# Side-chain replacements in a minibinder for a cassava Copia-like domain protein

The target was the retrotransposon Copia-like N-terminal domain-containing protein of Manihot esculenta.

Target sequence: MANATNPTAANVTLDPELESALTLSNSDNPGIKLVSNLLIGPNYLFWTRSMTIALRAKDKLGFVIGKISKPNSDAPEYKKWITVDSMIISWILNSISRDLSDGFLYAPSAHDLWNDIARDLGKVMVLCFSKSRKNWLI

Starting binder sequence: MTEDQKNYLRGIYRKIKEAPGLTAKELAIVLEALLNASEYAKKLLKELPPDVRDKLEEILEELKNAPPDASAEDEREELLEIIEKKIS

The predicted pose of the binder on its target:
């Protein structure tokens, strides 16, 4: 019986936060909508807050903010990572209005998708509220 | 096919090519996410030529019905082959 040797030491090497993030529950499926109101552009800041709360509740926020980055393809967590990342991409896209979603169809990761949305819509929203022109800022 | 339909298939191809060694459960999740990612993706799927559309849907259903821990490498290679024929 090797139970007494040190199976516990092997179990302690896993980061509990990473292990939780790589775990899908039975309720997790690609077709769910995380938020009741779709992203339509002007509601970007409200939508972002609602999505952040929903993703945190599922322990998946780290994928979109870049805290849980894509591992090397030979890493042991790679297959779980790619599966969960694909699920999150679907959740984000199902939370975007049809008129906007065709511009984001090809994002390679949830992190890239999140940043693409922030760049395209967050920048426009800030410029609309703060100034009537924009590019002269740079 | 339209350029939007070809780009849709290229996106699927790239993701599937990057995901070797998945189980049937894992590849089913990835493929279903790609095919049902948005209302626009569902529209493009419906408008694909029937031979590719029907095959994509058939492979997804086969993956969902397979033992969840089974290797999906045969299905992955079949997906890559059928898509490559349409986007070349």
């Amino acid at each position: 019986m090797a139970n007494a040797t040190n199976p516990t030491a092997a179990n302690v090497t896993l980061d509990p936060e990473l292990e939780s993030a790589l775990t899908l529950s039975n309720s997790d499926n690609p077709g769910i909508k995380l938020v009741s109101n779709l992203l339509i552009g002007p509601n970007y800041l409200f939508w972002t807050r609602s999505m952040t709360i929903a993703l945190r509740a599922k322990d998946k926020l780290g994928f979109v903010i870049g805290k849980i980055s894509k591992p090397n393809s030979d890493a042991p967590e790679y297959k779980k990572w790619i599966t969960v990342d694909s699920m999150i991409i679907s959740w984000i896209l199902n939370s975007i209005s049809r008129d906007l979603s065709d511009g984001f169809l090809y994002a390679p990761s949830a992190h890239d998708l999140w940043n693409d949305i922030a760049r395209d819509l967050g920048k426009v929203m800030v410029l609309c509220f703060s100034k009537s022109r924009k590019n002269w800022l740079i | 096919m339209t350029e939007d339909q070809k780009n849709y298939l290229r996106g699927i191809y790239r993701k599937i090519k990057e995901a070797p060694g998945l189980t049937a459960k894992e590849l089913a999740i990835v493929l279903e996410a790609l095919l049902n990612a948005s209302e626009y993706a569902k529209k493009l799927l419906k408008e694909l030529p029937p031979d590719v559309r029907d095959k994509l849907e058939e492979i997804l259903e086969e993956l969902k019905n397979a033992p969840p821990d089974a290797s999906a490498e045969d299905e992955r290679e079949e997906l890559l082959e059928i898509i490559e024929k349409k986007i070349s």

All structures and binding effects described here were predicted by computation, and none was measured.

## 1. Gly11Leu

Gly11, in the binder's first helix, had no steady contact with the target. With leucine there, predicted affinity was much higher, and the variant became the working design. Leu11 packed against target Leu105 and Tyr106, probably covering a hydrophobic patch that glycine could not reach. Leucine also favors a helix more than glycine does.

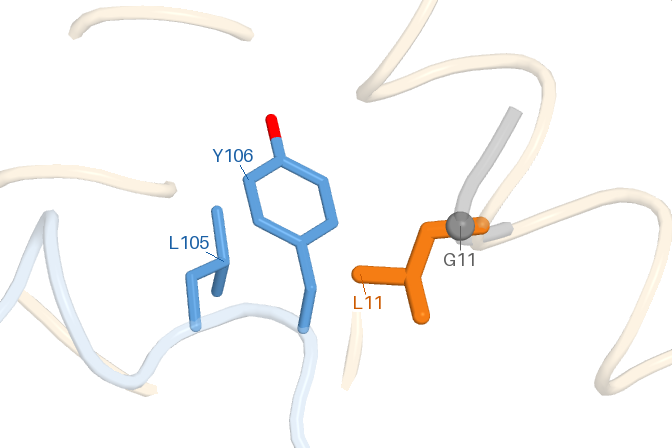
Gly11Leu near target Leu105 and Tyr106, with the old residue in gray, the new one in orange and target residues in blue. Dashes in these pictures mark polar contacts in a single prediction; some don't hold up in repeat predictions, and the text doesn't count them.

## 2. Ala37Val

Ala37, at the end of the binder's second helix, lightly touched target Ser90, Leu93 and Asn94. The valine variant came out far behind in the prediction and was dropped. Val37 packed against target Ser90 and Leu93, but binder Glu26 lost its contact with target Thr83. A branched side chain may have been too bulky here, shifting the helix.

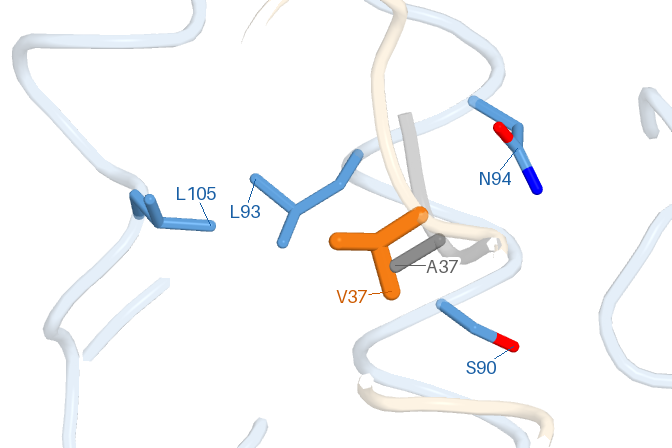
Ala37Val beside target Ser90, Leu93, Asn94 and Leu105.

## 3. Lys15Arg

Lys15, in the binder's first helix, made only marginal contact with target Asp85, Ser86, Ile89 and Pro108. Arginine was predicted to bind more weakly, so lysine stayed. Arg15 hydrogen-bonded to the backbone of target Ala107 and packed against Pro108. These added contacts did not explain the decline.

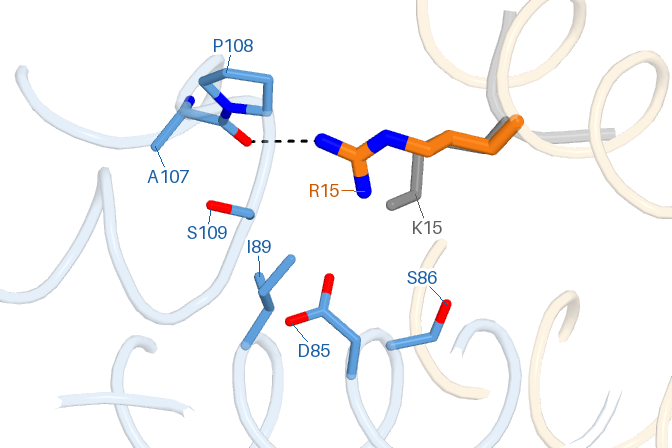
Lys15Arg with target Asp85, Ser86, Ile89, Ala107, Pro108 and Ser109.

## 4. Ile29Val/Ala37Asn/Leu44Ile

In the binder's second helix, Ile29 rested on target Thr83 and Met87, and Ala37 grazed target Ser90, Leu93 and Asn94. Leu44, in the third helix, was just within reach of target Leu105 and Tyr106. Predicted affinity was much lower, and the set was discarded.

Val29 kept both partners, Asn37 packed against target Leu93 and made a backbone hydrogen bond with Asn94, and Ile44 grazed only Leu105. Binder Tyr8 gained a contact with target Leu105 while binder Leu11 lost its own. Crowding at position 37 was plausible, but the three effects could not be separated.

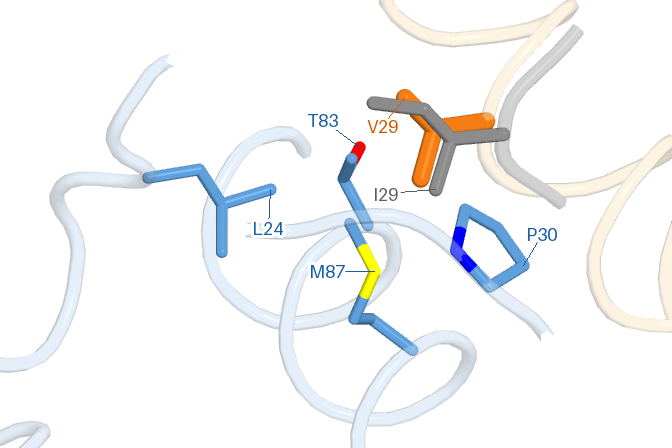
Ile29Val with target Leu24, Pro30, Thr83 and Met87.

## 5. Glu18Trp/Ala37Tyr/Tyr40Phe

Glu18, in the binder's first helix, formed a salt bridge with target Lys70, made a backbone hydrogen bond with Tyr78 and lay against Ile82. Binder Ala37 lightly touched target Ser90, Leu93 and Asn94, while Tyr40, in the third helix, packed against target Asp102 and Leu105.

The variant was predicted to bind far more weakly and was rejected. It could not be placed reliably on the target. Losing the salt bridge or forcing a ring into position 37 could each have contributed.

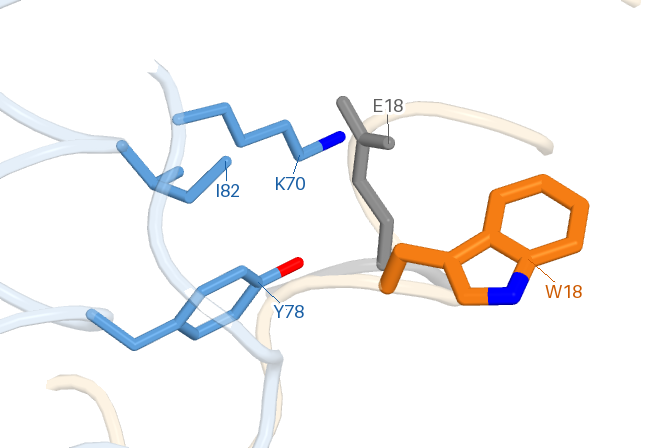
Glu18Trp laid onto the earlier design's pose, near target Lys70, Tyr78 and Ile82.

## 6. Glu32Phe

Glu32, in the binder's second helix, lay against Pro30 in a target loop. Phenylalanine came out far behind in the prediction and was not kept. No dependable binding arrangement emerged. Although aromatic rings often stack well on proline, this site may have needed a flexible, polar side chain.

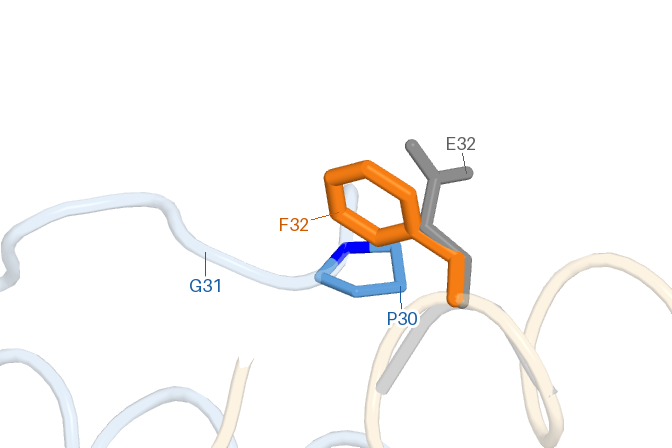
Glu32Phe overlaid on the earlier design's pose, beside target Pro30 and Gly31.

## 7. Ala37Pro

This step returned to binder Ala37 and its light contacts with target Ser90, Leu93 and Asn94. Proline gave a much lower predicted affinity, and alanine remained.

Pro37 packed against target Leu93, and its backbone hydrogen-bonded to that of Asn94. Binder Tyr8 reached target Leu105, but binder Glu39 lost target Arg98. The rigid ring, which adds bulk and removes the backbone NH, probably distorted the end of the helix.

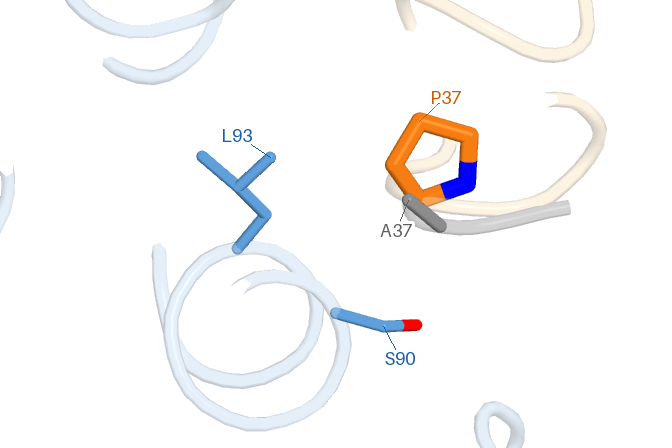
Ala37Pro next to target Ser90 and Leu93.

## 8. Glu26Gln

Glu26, early in the binder's second helix, packed against target Thr83. The glutamine variant was predicted to bind more tightly and became the working design, now carrying Leu11 and Gln26. Gln26 made the same contact, so the contacts offered no explanation. A neutral amide may be easier than a carboxylate to shield partly from water.

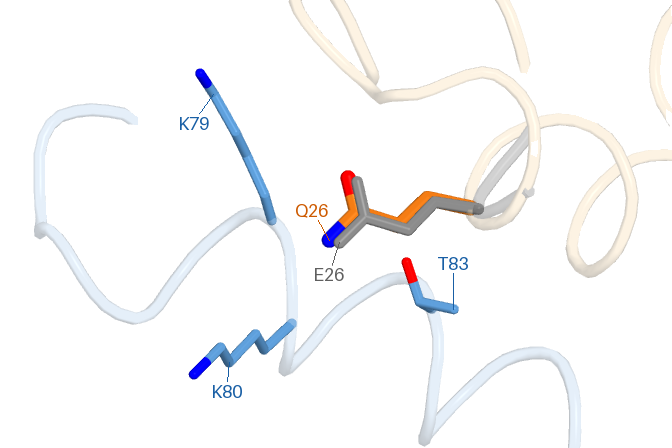
Glu26Gln with target Lys79, Lys80 and Thr83.

## 9. Ala19Met/Glu32Ile/Ala41Ile

Ala19, in the loop after the binder's first helix, grazed target Ile82. Binder Glu32 rested on target Pro30, and Ala41, in the third helix, on target Leu105. Together the replacements came out far behind in the prediction, and none was retained.

The variant's placement was uncertain. Enlarging two alanines may have crowded the interface, and position 32 again lost its polar side chain, but no single cause was isolated.

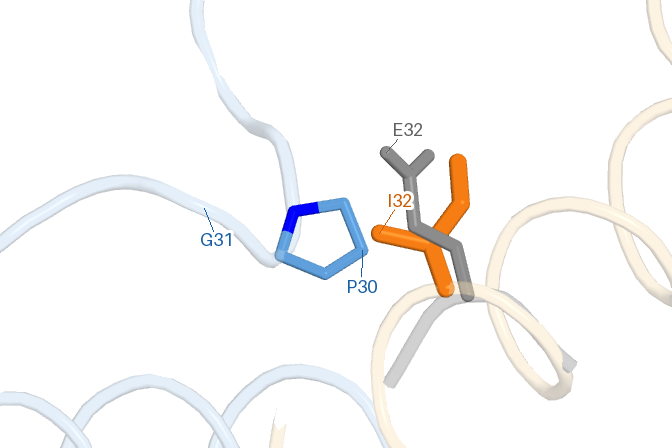
Glu32Ile laid onto the earlier design's pose, near target Pro30 and Gly31.

## 10. Ala37Gly

Binder Ala37 now made faint contacts with target Ser90, Leu93, Asn94 and Leu105. Glycine left predicted affinity essentially unchanged, and the working design kept alanine. Gly37 made a backbone hydrogen bond with target Ser90, while binder Glu39 lost its contact with target Arg98. The gain and loss may have cancelled, and the site appeared to tolerate shrinking better than enlargement.

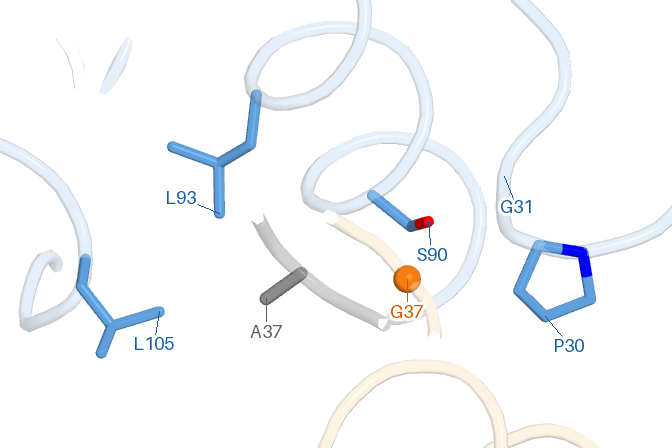
Ala37Gly among target Pro30, Gly31, Ser90, Leu93 and Leu105.

## 11. Leu44Lys

Binder Leu44 only brushed target Leu105 and Tyr106. The lysine variant was predicted to bind more weakly and was set aside. Lys44 brushed the same pair, but binder Asn7 no longer packed against target Tyr106. A charge beside this hydrophobic patch may have loosened the surrounding packing.

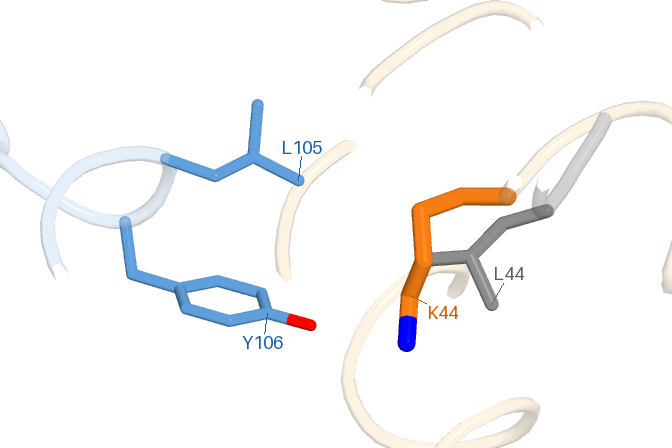
Leu44Lys beside target Leu105 and Tyr106.

## 12. Val30Lys

Val30, in the binder's second helix, lightly touched target Ile82, Thr83 and Ser86. Predicted affinity was far lower with lysine, so valine stayed. The prediction gave no trustworthy complex. A long, charged side chain probably could not fit where the two helices met.

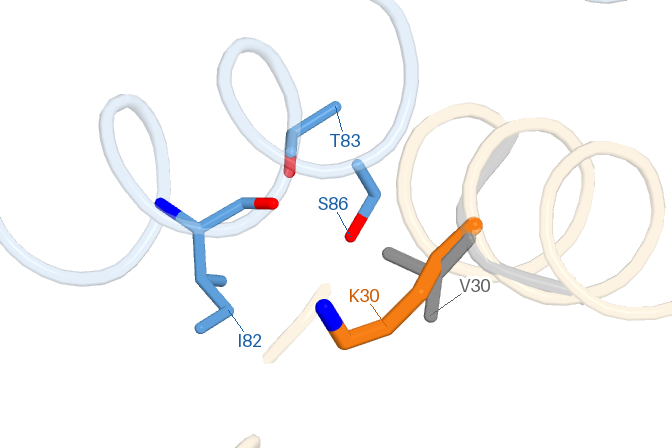
Val30Lys overlaid on the earlier design's pose, with target Ile82, Thr83 and Ser86.

## 13. Lys15Arg

This replacement was repeated in the design carrying Gln26, where binder Lys15 hydrogen-bonded to the backbone of target Pro108. It again came out behind in the prediction and was dropped.

As in step 3, Arg15 bonded to the backbone of target Ala107 and packed against Pro108. Binder Tyr8 gained a contact with target Leu105 and binder Leu11 lost one, suggesting that arginine in this orientation disturbed the first helix.

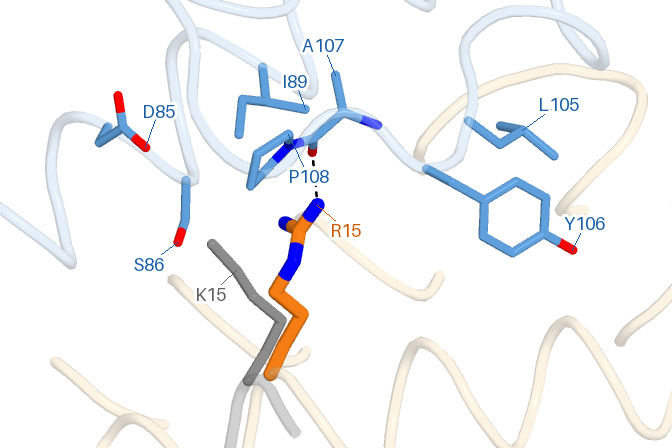
Lys15Arg with target Asp85, Ser86, Ile89, Leu105, Tyr106, Ala107 and Pro108.

## 14. Lys15Arg/Ala19Ser/Ala37Gly

Before this step, binder Lys15 bonded to the backbone of target Pro108, Ala19 grazed target Ile82, and Ala37 grazed target Ser90, Leu93, Asn94 and Leu105. Predicted affinity was higher with the three replacements, and all joined Leu11 and Gln26 in the working design.

Arg15 now formed a salt bridge with target Asp85, hydrogen-bonded to Ser86 and the Pro108 backbone, and packed against Ile82. Ser19 still only grazed target Ile82. Gly37 made backbone hydrogen bonds with target Ser90 and Asn94, and binder Val30 settled against target Ser86.

Neither Arg15 nor Gly37 had helped alone, and Ser19 was never tested alone, so the gain belonged to the combination. Possibly the second helix sat closer to the target, letting arginine reach different partners.

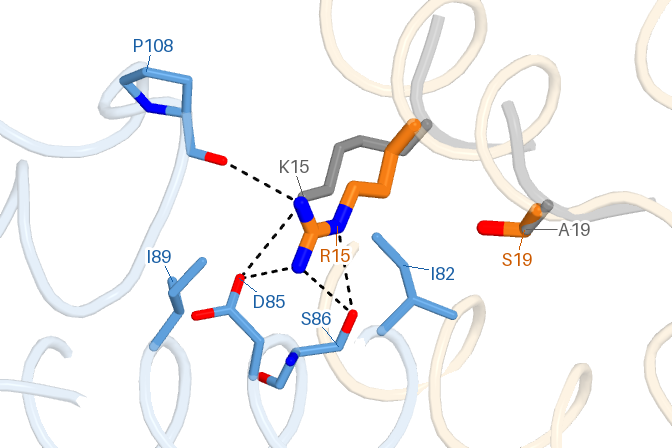
Lys15Arg and Ala19Ser near target Ile82, Asp85, Ser86, Ile89 and Pro108.

## 15. Arg15Met/Ser19Glu/Ala33Gly

Binder Arg15 engaged target Ile82, Asp85, Ser86 and Pro108, and Ser19 grazed Ile82. Ala33, in the binder's second helix, packed against target Pro30 and Ser86. The variant was predicted to bind much more weakly and was discarded.

No reliable arrangement was found. Methionine could not reproduce arginine's polar bonds, glutamate brought a charge near a hydrophobic residue, and glycine removed a packing methyl group. Any of these might have contributed.

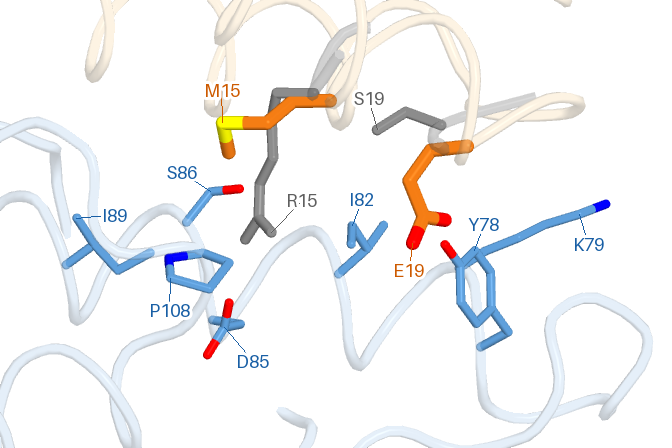
Arg15Met and Ser19Glu laid onto the earlier design's pose, with target Tyr78, Lys79, Ile82, Asp85, Ser86, Ile89 and Pro108.

## 16. Ser38Thr

Ser38, in the loop between the binder's second and third helices, lay against target Leu93. Threonine lowered predicted affinity and was not carried forward. Thr38 packed against both target Leu93 and Asn94, so lost contact was not the explanation. Its extra methyl group may have strained the short turn.

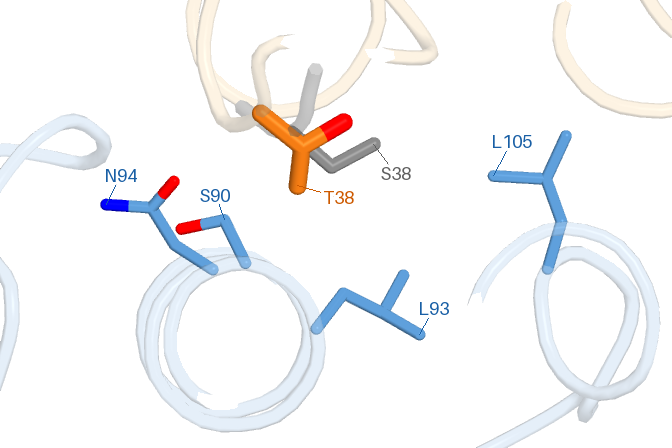
Ser38Thr beside target Ser90, Leu93, Asn94 and Leu105.

## 17. Leu11Ile/Glu18Gln/Tyr40Asn

Binder Leu11 covered target Leu105 and Tyr106, Glu18 bonded with target Lys70 and Tyr78, and Tyr40 packed against target Asp102 and Leu105. The set came out far behind in the prediction and was rejected.

Ile11 kept both partners. Gln18 retained the backbone hydrogen bond with target Tyr78 but lost the salt bridge, and Asn40 only brushed target Ser101, Asp102 and Leu105. Binder Leu34 gained packing against target Tyr106 as binder Asn7 lost it, and binder Glu39 formed a salt bridge with target Arg98. The lost charge pair at position 18 and ring at position 40 probably outweighed these gains, though neither was tested separately.

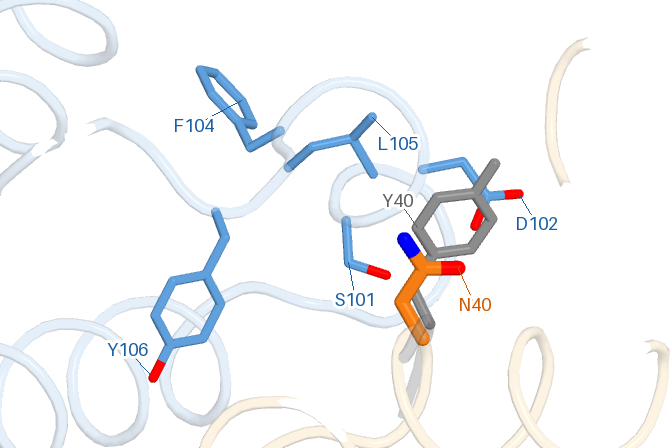
Tyr40Asn with target Ser101, Asp102, Phe104, Leu105 and Tyr106.

## 18. Arg15Thr

Binder Arg15 packed against target Ile82 and made polar bonds with Asp85, Ser86 and Pro108. With threonine, predicted affinity was much lower, and arginine was retained. The variant could not be positioned with confidence. Threonine is short and uncharged and presumably could not span these partners, suggesting that this working design depended on its arginine.

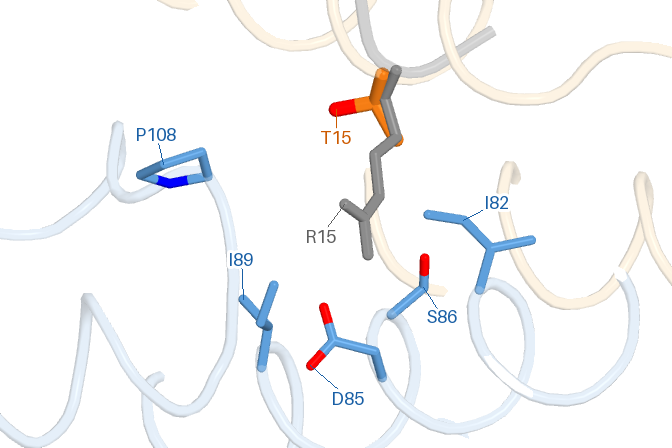
Arg15Thr overlaid on the earlier design's pose, near target Ile82, Asp85, Ser86, Ile89 and Pro108.

## 19. Arg15Asn/Glu18Met/Asn36Tyr

Binder Arg15 and Glu18 formed salt bridges with target Asp85 and Lys70, respectively, alongside their hydrogen bonds. Asn36, in the binder's second helix, grazed target Gly31. The variant was predicted to bind far more weakly, and the working design stood.

No credible complex was obtained. Removing both charged side chains was a likely cause, although the bulk of Tyr36 may also have mattered.

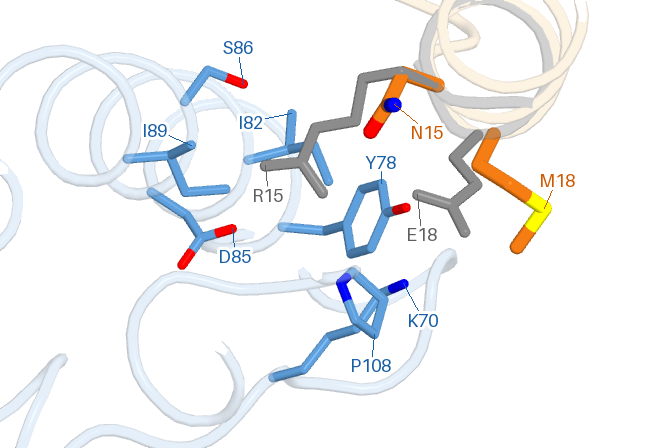
Arg15Asn and Glu18Met laid onto the earlier design's pose, with target Lys70, Tyr78, Ile82, Asp85, Ser86, Ile89 and Pro108.

## Final design

The best design was that of step 14, carrying Gly11Leu/Lys15Arg/Ala19Ser/Glu26Gln/Ala37Gly. Its interface was modelled with confidence, and it was predicted to bind much more tightly than the starting binder.

Final binder sequence: MTEDQKNYLRLIYRRIKESPGLTAKQLAIVLEALLNGSEYAKKLLKELPPDVRDKLEEILEELKNAPPDASAEDEREELLEIIEKKIS

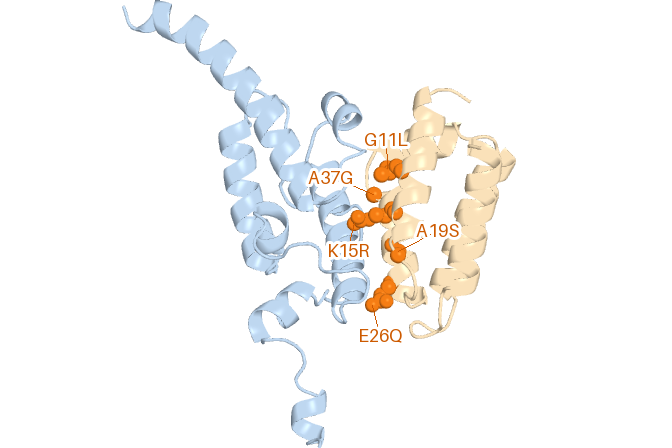
The whole final complex, with the target in pale blue, the binder in pale orange and side chains that differ from the start as orange spheres.

## What the predictions favored

At target Leu105 and Tyr106, the predictions favored hydrophobic cover. Leucine at binder position 11 gave the largest predicted gain, and binder Tyr40 and Asn7 packed against the same patch.

Two charge pairs anchored the binder's first helix in the model: Arg15 with target Asp85, and Glu18 with target Lys70. Arginine was favored over lysine only when Ser19 and Gly37 came with it. Every variant that replaced Glu18 came out far behind in the prediction, though always with other changes present.

Along the target helix from Thr83 to Asn94, the predictions favored a close fit. This meant neutral glutamine at binder position 26, compact nonpolar residues at 29, 30 and 33, glycine or alanine at 37, and serine at 38. Glutamate remained preferred at position 32, against target Pro30.

The predictions argued against anything larger than alanine at binder position 37, branching at 38, lysine at 30 or 44, large hydrophobic side chains at 32, and a short, uncharged residue at 15.